# Reviewing a minibinder against a bacterial TIR domain

The target is a bacterial toll/interleukin-1 receptor (TIR) domain-containing protein.

Target sequence: MLKPKIFISHITEEAELAKELKEFIEKRFLKSVDVFASSHEDSIKLGDDWMRSIKTSLNDSKLVMILCSPISIARPWINFEAGAGWLKGVPVIPLCHSGLTPGKLPVPMNSFQGGMLSDDKSIEQLFSRIAELLELDPPDHKDEKFFAVTK

Starting binder: SLIREIARKMADELDERGSDDELAISFVKQMQKVAEEFEEDGSEELIEVFEELFQELYEKFKEVVEQ

Predicted complex (target, then binder):
């Protein structure tokens, strides 16, 4: 059967963090999930298939995680995806970094239960939630910790 | 275009109901911005890809603001 799909939605500036998170999740779940990092531009003028990835994430994913920073929460397209996820009933998880906390999330992100990438407890809770939402076994080999490149 | 028409209908629905729902208000603003960008810079192919999605979102949006 096809592996469940998880999307990490992020602005282009945060692509390195998204790549590290994708690899960490895939490793922790022993490749039992497919994680796709989806980069959002500020404008469709850039012409690539990133716009199609928004539609794919909303239609095909079991879970959309959104990297939230003071910069990204101000961007229209990432906020559009969160609202669209809400309307379509796709679980949306804001993942805060770069000084942002879940308690500081503005509308629309404050409507979703989020976590902090810099907090090991939040990361463990995230993995438990991923396993629950995707009906997967708990992850093995828990010795490794996520190393956030931004704090 | 259909995308612009959908964004206008969402705004009209929100105004007609007099909703104070911050999430719904925010989403209407995002839809309006997206629709403007498609009219200015969107290829016909991208517009067609998103038309079905936007129609589905509109139907769900009506359900939300009706309640």
């Amino acid at each position: 059967m096809l592996k469940p799909k998880i999307f990490i939605s992020h602005i282009t500036e945060e692509a390195e963090l998204a790549k590290e998170l994708k690899e960490f999740i895939e490793k922790r779940f022993l490749k039992s999930v497919d994680v796709f990092a989806s980069s959002h531009e500020d404008s469709i003028k850039l012409g690539d298939d990133w716009m199609r990835s928004i539609k794919t994430s909303l239609n095909d994913s079991k879970l959309v995680m959104i990297l939230c920073s003071p910069i990204s929460i101000a961007r229209p397209w990432i906020n559009f995806e969160a609202g669209a996820g809400w309307l379509k009933g796709v679980p949306v998880i804001p993942l805060c970094h770069s000084g942002l906390t879940p308690g500081k999330l503005p509308v629309p992100m404050n409507s979703f239960q989020g976590g902090m990438l810099s907090d090991d407890k939040s990361i463990e809770q995230l993995f438990s939630r991923i396993a629950e939402l995707l009906e997967l076994d708990p992850p093995d080999h828990k010795d490794e910790k996520f190393f956030a490149v931004t704090k | 275009s259909l995308i612009r028409e959908i964004a206008r209908k969402m705004a009209d629905e929100l105004d007609e109901r007099g909703s104070d729902d911050e999430l719904a208000i925010s989403f209407v603003k995002q839809m309006q911005k997206v629709a403007e960008e498609f009219e200015e810079d969107g290829s016909e192919e991208l517009i067609e890809v998103f038309e079905e999605l936007f129609q589905e979102l509109y139907e769900k949006f009506k359900e939300v603001v009706e309640q």

All structures and effects on binding here are a model's predictions, and none has been measured.

## Trial 1: Glu22→Asn, Phe27→Ile, Met31→Phe, Asp41→Ser

The template, meaning the best design so far, begins as the starting binder. On its second helix, Glu22 touches target Val107, Phe27 covers Phe80, Gly83, Ala84 and Leu87, Met31 meets Phe80, and Asp41 meets Ile44 and Lys45.

With these swaps, predicted binding is about steady, and the template stays. Ile27 shifts to target Gly83 and Trp86, while Asn22 and Ser41 contribute little contact. Phe31 takes over the patch Phe27 covered, so one ring may compensate for the other.

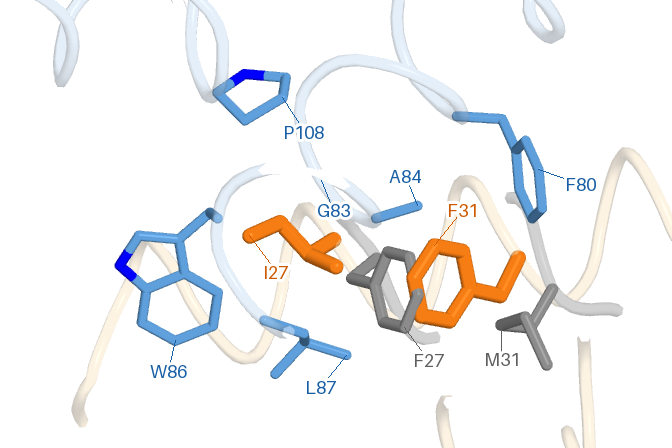
Phe27→Ile and Met31→Phe near target Phe80, Gly83 and Leu87, with old side chains gray, new ones orange and target residues blue. Each close-up shows one of several predicted models, with close polar atoms joined by dashes; the text follows the consensus of the predictions, so the two can differ.

## Trial 2: Leu23→Ala, Val34→Leu, Phe38→Leu, Leu53→Tyr

Binder Leu23 rests on target Trp86, Pro108 and Ser111, Val34 on Trp77 and Phe80, and Phe38 on Ile44, Met51 and Trp77. Leu53, on the third helix, meets target Leu58 and Lys88.

The predicted change in binding is a large decrease, and the swaps are dropped. No reliable bound arrangement emerges. Resizing four hydrophobic side chains may spoil the fit, but none can be singled out.

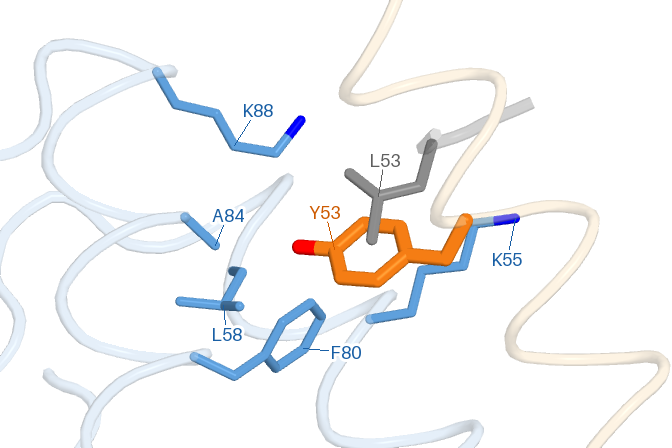
Leu53→Tyr near target Lys55, Leu58 and Lys88.

## Trial 3: Val34→Ala, Phe54→Glu

Binder Val34 and Phe54 converge on target Phe80 from neighboring helices, with Val34 also touching Trp77.

With this pair present, the binder's hold is expected to loosen, so the template stays. Ala34 keeps only target Trp77, and Glu54 finds no lasting partner. Uncovering Phe80 and placing a charge near its ring probably both cost something.

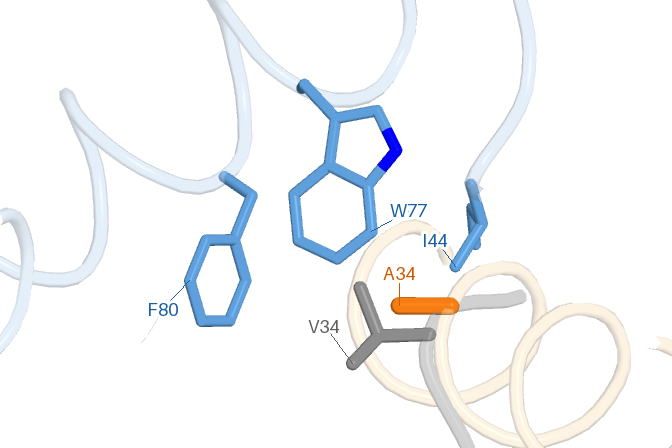
Val34→Ala beside target Trp77 and Phe80.

## Trial 4: Glu22→Leu, Phe27→Tyr

Binder Glu22 lies against target Val107, and Phe27 against Phe80, Gly83, Ala84 and Leu87.

For this pair, predicted binding is much lower, and neither swap is kept. Leu22 only grazes target Val107, while Tyr27 retains the old ring's partners. The contacts hardly explain so large a drop, though burying a hydroxyl on a nonpolar patch could be costly.

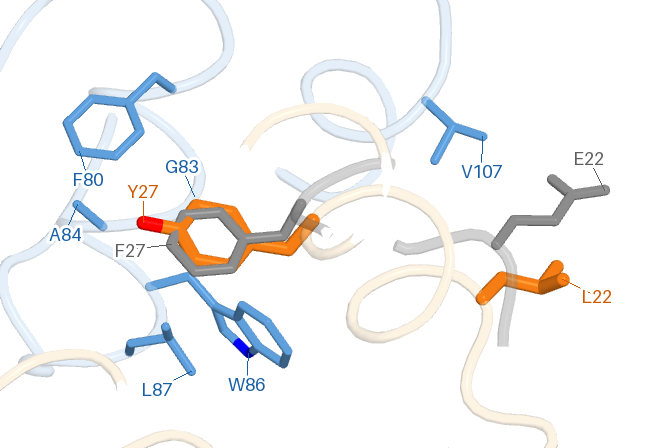
Phe27→Tyr and Glu22→Leu near target Phe80, Leu87 and Val107.

## Trial 5: Glu22→Met, Val64→Ile

Binder Glu22 touches target Val107, and Val64, late in the third helix, touches Trp86 and Leu87.

The model predicts essentially no change in binding, and the template stands. Both new side chains keep the same partners, suggesting that extra hydrophobicity buys little at these positions.

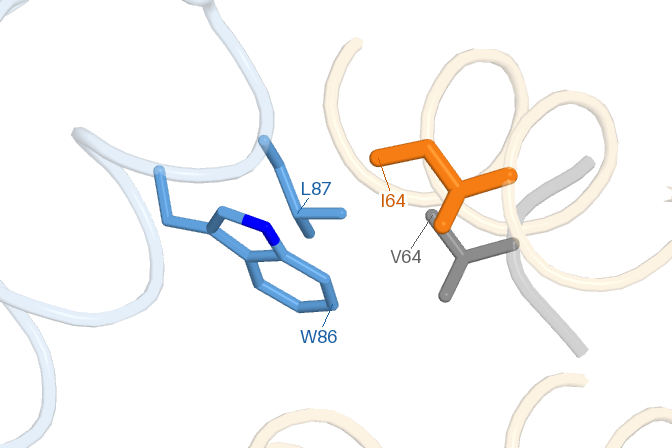
Val64→Ile beside target Trp86 and Leu87.

## Trial 6: Met31→Ala, Val49→Ile

Binder Met31 contacts target Phe80. Val49, on the third helix, leans on target Lys55 and forms a backbone hydrogen bond with it.

Given these swaps, the hold is predicted to tighten, and this becomes the template. Ala31 just brushes target Phe80, while Ile49 trades Lys55 for Arg52. The contacts offer no clear explanation, although alanine favors helices and may ease crowding beside binder Phe27.

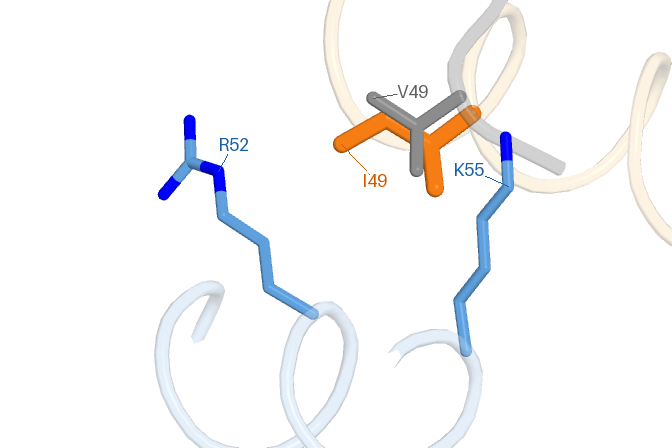
Val49→Ile beside target Arg52 and Lys55.

## Trial 7: Ser26→Val, Phe27→Met, Glu37→Val, Lys60→Phe

Binder Ser26 skims target Val107 and Pro108, while Phe27 covers the Phe80 patch and Lys60 meets Leu87. Glu37 hydrogen-bonds to target Trp77 and the backbone of Ile44.

Modelled binding for this set is far lower, and it is discarded. The binder has no dependable placement. Valine's side chain cannot make Glu37's hydrogen bonds, which is one plausible cause among several.

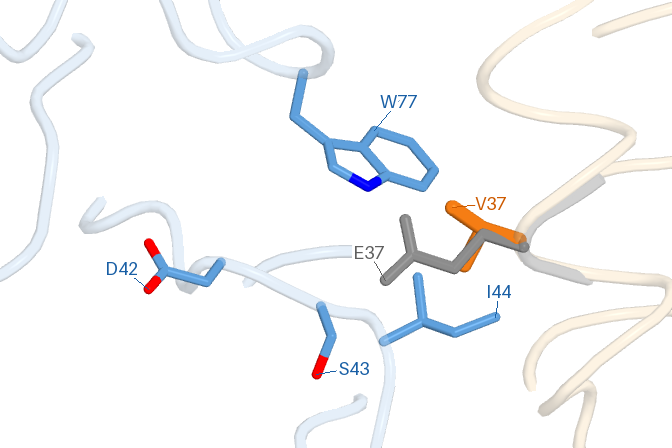
Glu37→Val laid onto the template's pose, near target Ser43, Ile44 and Trp77.

## Trial 8: Ala31→Phe, Phe38→Tyr

Binder Ala31 lightly contacts target Phe80, and Phe38 lies against Ile44, Met51 and Trp77.

The computed effect on binding is a steep decrease, leaving the template unchanged. Phe31 reaches target Phe80, Gly83 and Leu87, while binder Phe27 slides off Phe80 toward Trp86. Phe31 was tolerated alongside Ile27, so two rings may be competing for one site. Tyr38 loses target Met51 and could share the blame.

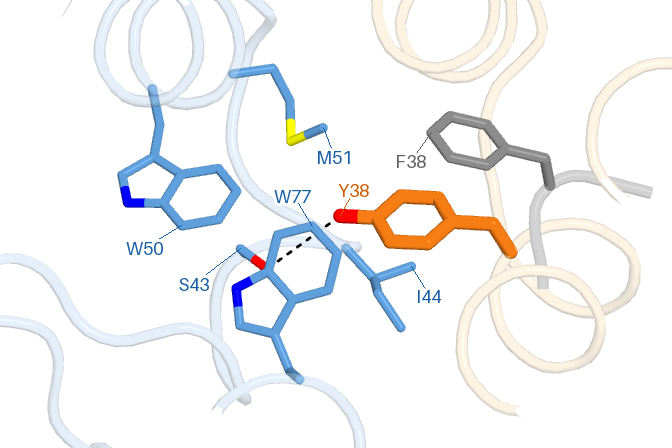
Phe38→Tyr among target Ile44, Met51 and Trp77.

## Trial 9: Val34→Pro, Lys60→Arg

Binder Val34 sits against target Trp77 and Phe80, and Lys60 against Leu87.

With these swaps in place, the hold is expected to loosen sharply, and both are dropped. Pro34 loses steady contact, and Arg60 scarcely reaches target Leu87. Proline lacks the backbone NH that a helix needs, so distortion of the second helix is the likeliest cause.

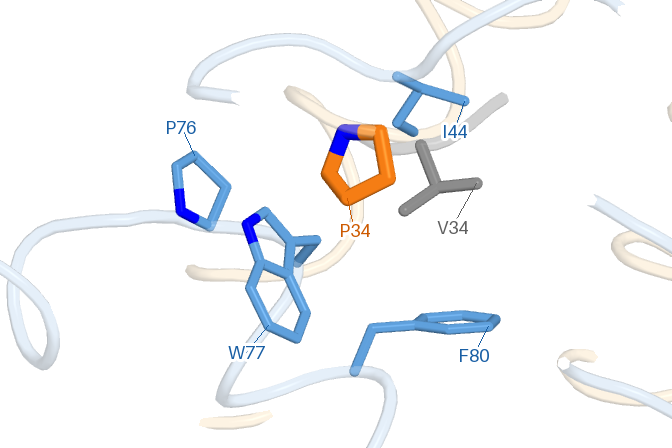
Val34→Pro near target Pro76, Trp77 and Phe80.

## Trial 10: Phe27→His, Asp41→Gln, Glu45→Gln, Glu56→Lys

Binder Phe27 covers the target's Phe80 patch, and Asp41 touches Ile44 and Lys45. On the third helix, Glu45 and Glu56 form salt bridges with target Arg52 and Lys88, respectively.

Predicted binding for this variant is far lower, so the template stays. The model cannot settle on a bound position. A polar ring on a hydrophobic patch and the removal of both acidic partners could each contribute.

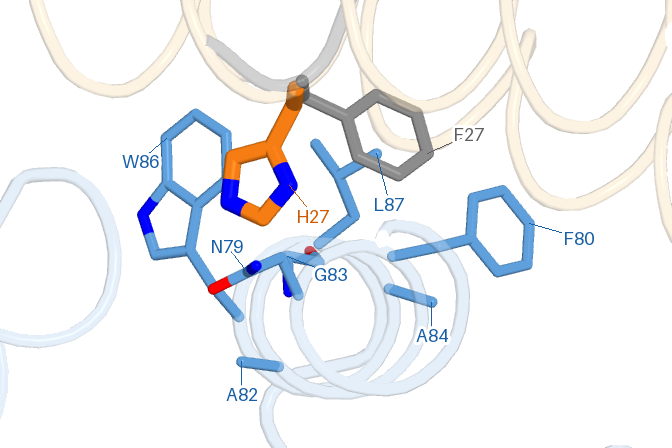
Phe27→His laid onto the template's pose, near target Phe80, Gly83 and Leu87.

## Trial 11: Leu23→His, Asp41→Asn, Gly42→Ala, Phe50→Leu

Binder Leu23 contacts target Trp86, Pro108, Ser111 and Phe112. Asp41 touches target Ile44 and Lys45, loop residue Gly42 grazes Ile44, and Phe50 spans Met51, Ile54 and Trp77.

No real change in binding is predicted, and the template remains. His23 adds a hydrogen bond to target Ser111, but Leu50 keeps only Trp77, and Asn41 and Ala42 make little or no contact. Gains and losses may cancel.

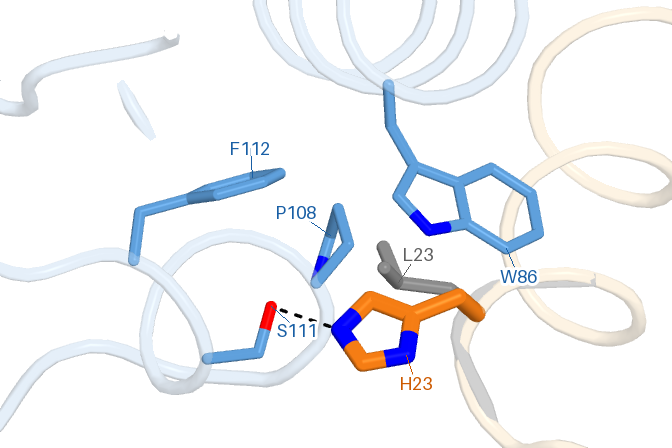
Leu23→His among target Trp86, Pro108, Ser111 and Phe112.

## Trial 12: Leu23→His, Ser26→Trp

Binder Leu23 sits among target Trp86, Pro108, Ser111 and Phe112. One helical turn along, Ser26 hardly reaches Val107 and Pro108.

With this pair, the hold is predicted to tighten, and both swaps enter the template. His23 again hydrogen-bonds to target Ser111. Trp26 spreads across target Ala82, Gly83, Pro108 and Phe112 and hydrogen-bonds to Asn79. Its large ring probably fills space that serine left empty, though it is never tested without His23.

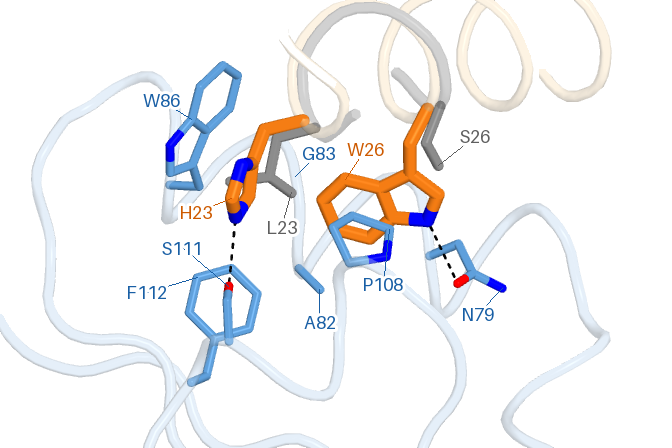
Leu23→His and Ser26→Trp near target Asn79, Trp86, Pro108 and Ser111.

## Trial 13: Glu45→Arg, Glu56→Asn

Binder Glu45 pairs with target Arg52. In this template, Glu56 forms a salt bridge with target Lys55 and a hydrogen bond with Asn59.

The predicted change in binding is a decrease, and the glutamates stay. Arg45 gains a salt bridge to target Asp48 but sits near the like charge of Arg52, while Asn56 only skims Asn59. This largely basic stretch of the target seems to prefer acidic partners.

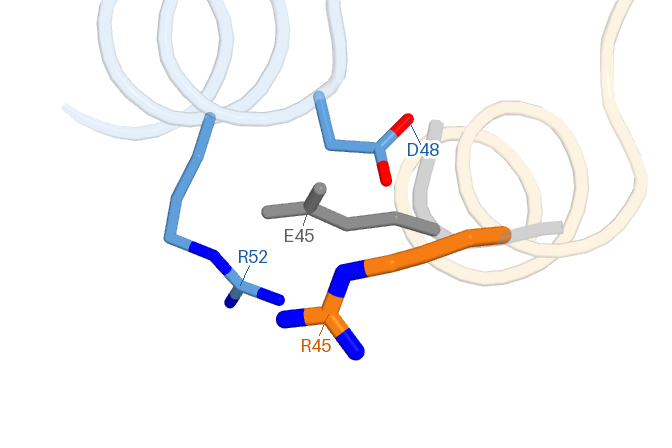
Glu45→Arg between target Asp48 and Arg52.

## Trial 14: Asp41→Tyr, Glu45→Trp, Glu56→Met, Lys60→Phe

Binder Asp41 now only brushes target Ile44. Glu45 and Glu56 pair with target Arg52 and Lys55, and Lys60 rests on Leu87.

With all four swaps, the hold is expected to loosen greatly, and none is kept. Tyr41 finds no steady partner, while Trp45 meets target Gly47, Met56 meets Leu58, and Phe60 meets Leu87 and Lys88. This new packing apparently cannot replace the salt bridges and the contacts lost at binder positions 38, 46 and 49.

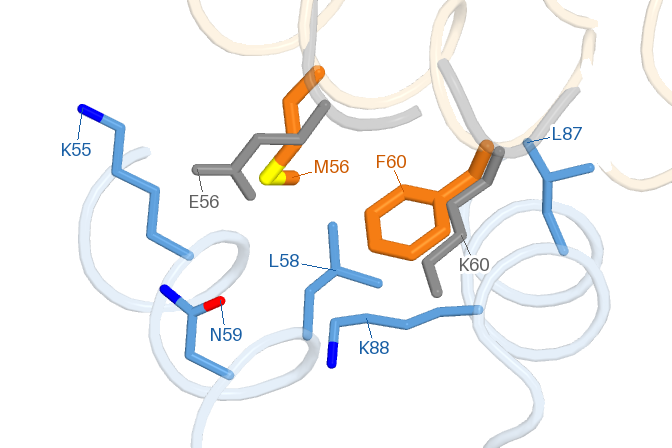
Glu56→Met and Lys60→Phe near target Lys55, Leu58, Leu87 and Lys88.

## Trial 15: Glu37→Asp, Phe38→Leu, Asp41→Asn, Val64→Lys

Binder Glu37, Phe38 and Asp41 all face target Ile44, the last only lightly. Glu37 also hydrogen-bonds to target Trp77, which Phe38 touches, and Val64 meets Trp86 and Leu87.

For this set, predicted binding is higher, making it the template. Asp37 keeps the bond to target Trp77, restores one to the Ile44 backbone and touches Ser43. Asn41 settles against Ile44, while Leu38 and Lys64 keep their predecessors' partners. Shorter side chains may let the target's loop sit closer, but no swap is isolated.

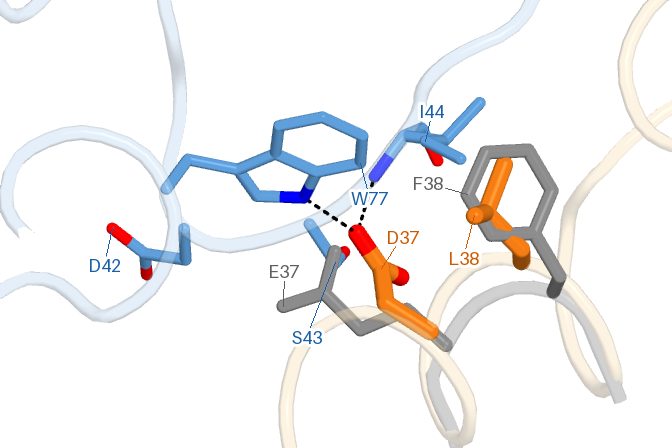
Glu37→Asp and Phe38→Leu beside target Ser43, Ile44 and Trp77.

## Trial 16: Phe27→Ile, Asn41→Met

Binder Phe27 lies on target Phe80, Gly83 and Leu87, and Asn41 on Ile44.

The modelled change in binding is a large decrease, so the template stands. Ile27 leaves target Phe80, and unlike in the first trial there is no Phe31 to compensate. Met41 loses target Ile44, and binder Asp37 loses its bond to that residue's backbone, so both regions probably suffer.

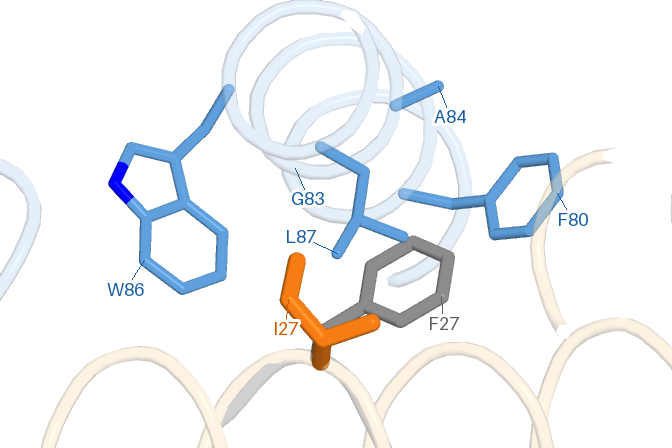
Phe27→Ile near target Phe80, Gly83, Trp86 and Leu87.

## Trial 17: Leu38→Ile, Leu46→Ile

Binder Leu38 touches target Ile44 and Trp77. Leu46, early in the third helix, touches Ile44, Met51 and Arg52.

With these swaps, the binder is predicted to hold about as before, and the template stays. Ile38 keeps both partners, while Ile46 loses only target Ile44. Both sites seem to accept a differently branched side chain of the same size.

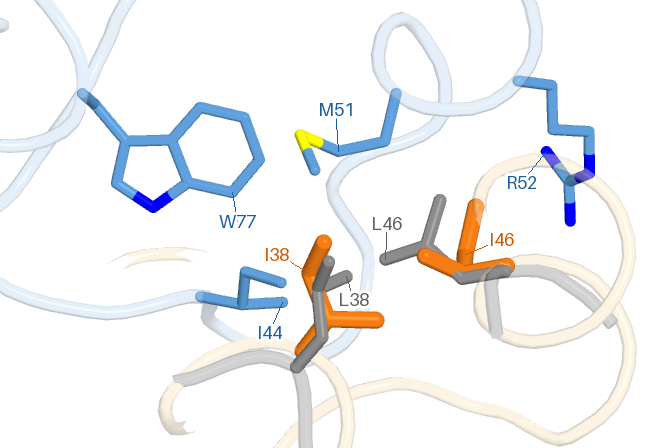
Leu46→Ile and Leu38→Ile near target Ile44, Met51, Arg52 and Trp77.

## The final design and what the predictions favor

The best design comes from trial 15, with a confidently modelled interface and predicted binding far above the start. It carries Leu23→His, Ser26→Trp, Met31→Ala, Glu37→Asp, Phe38→Leu, Asp41→Asn, Val49→Ile and Val64→Lys.

Final binder: SLIREIARKMADELDERGSDDEHAIWFVKQAQKVAEDLEENGSEELIEIFEELFQELYEKFKEKVEQ

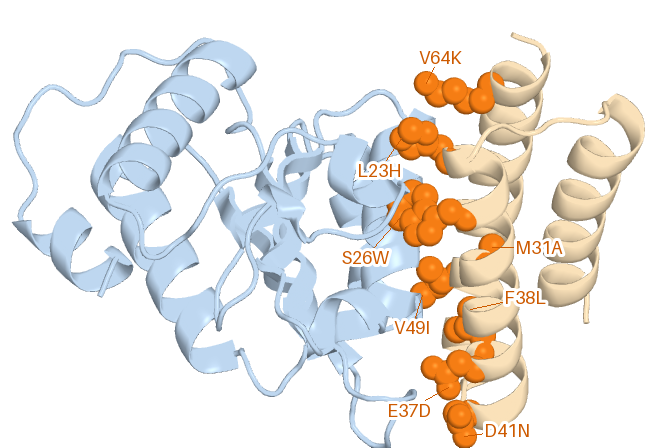
The whole final complex, with the target pale blue, the binder pale orange and side chains that differ from the start as orange spheres.

The predictions favor hydrophobic cover over target Trp77, Phe80 and Leu87, supplied by binder Phe27, Val34, Phe50, Phe54 and Leu57, with a small residue at 31 beside Phe27. Around that core, they favor side chains that both pack and hydrogen-bond: binder His23 to target Ser111, Trp26 to Asn79, and Asp37 to Trp77 and the Ile44 backbone. Binder positions 38, 46 and 49 suit medium aliphatic residues, and glutamates at 45 and 56 complement target Arg52 and Lys55. Binder positions 22 and 64 appear more forgiving.

The predictions argue against proline in the second helix, polar rings at binder position 27, phenylalanines at both 27 and 31, charge beside target Phe80, and trading the acidic residues for hydrophobic bulk. Because the swaps come in groups, each preference is an inference from combinations.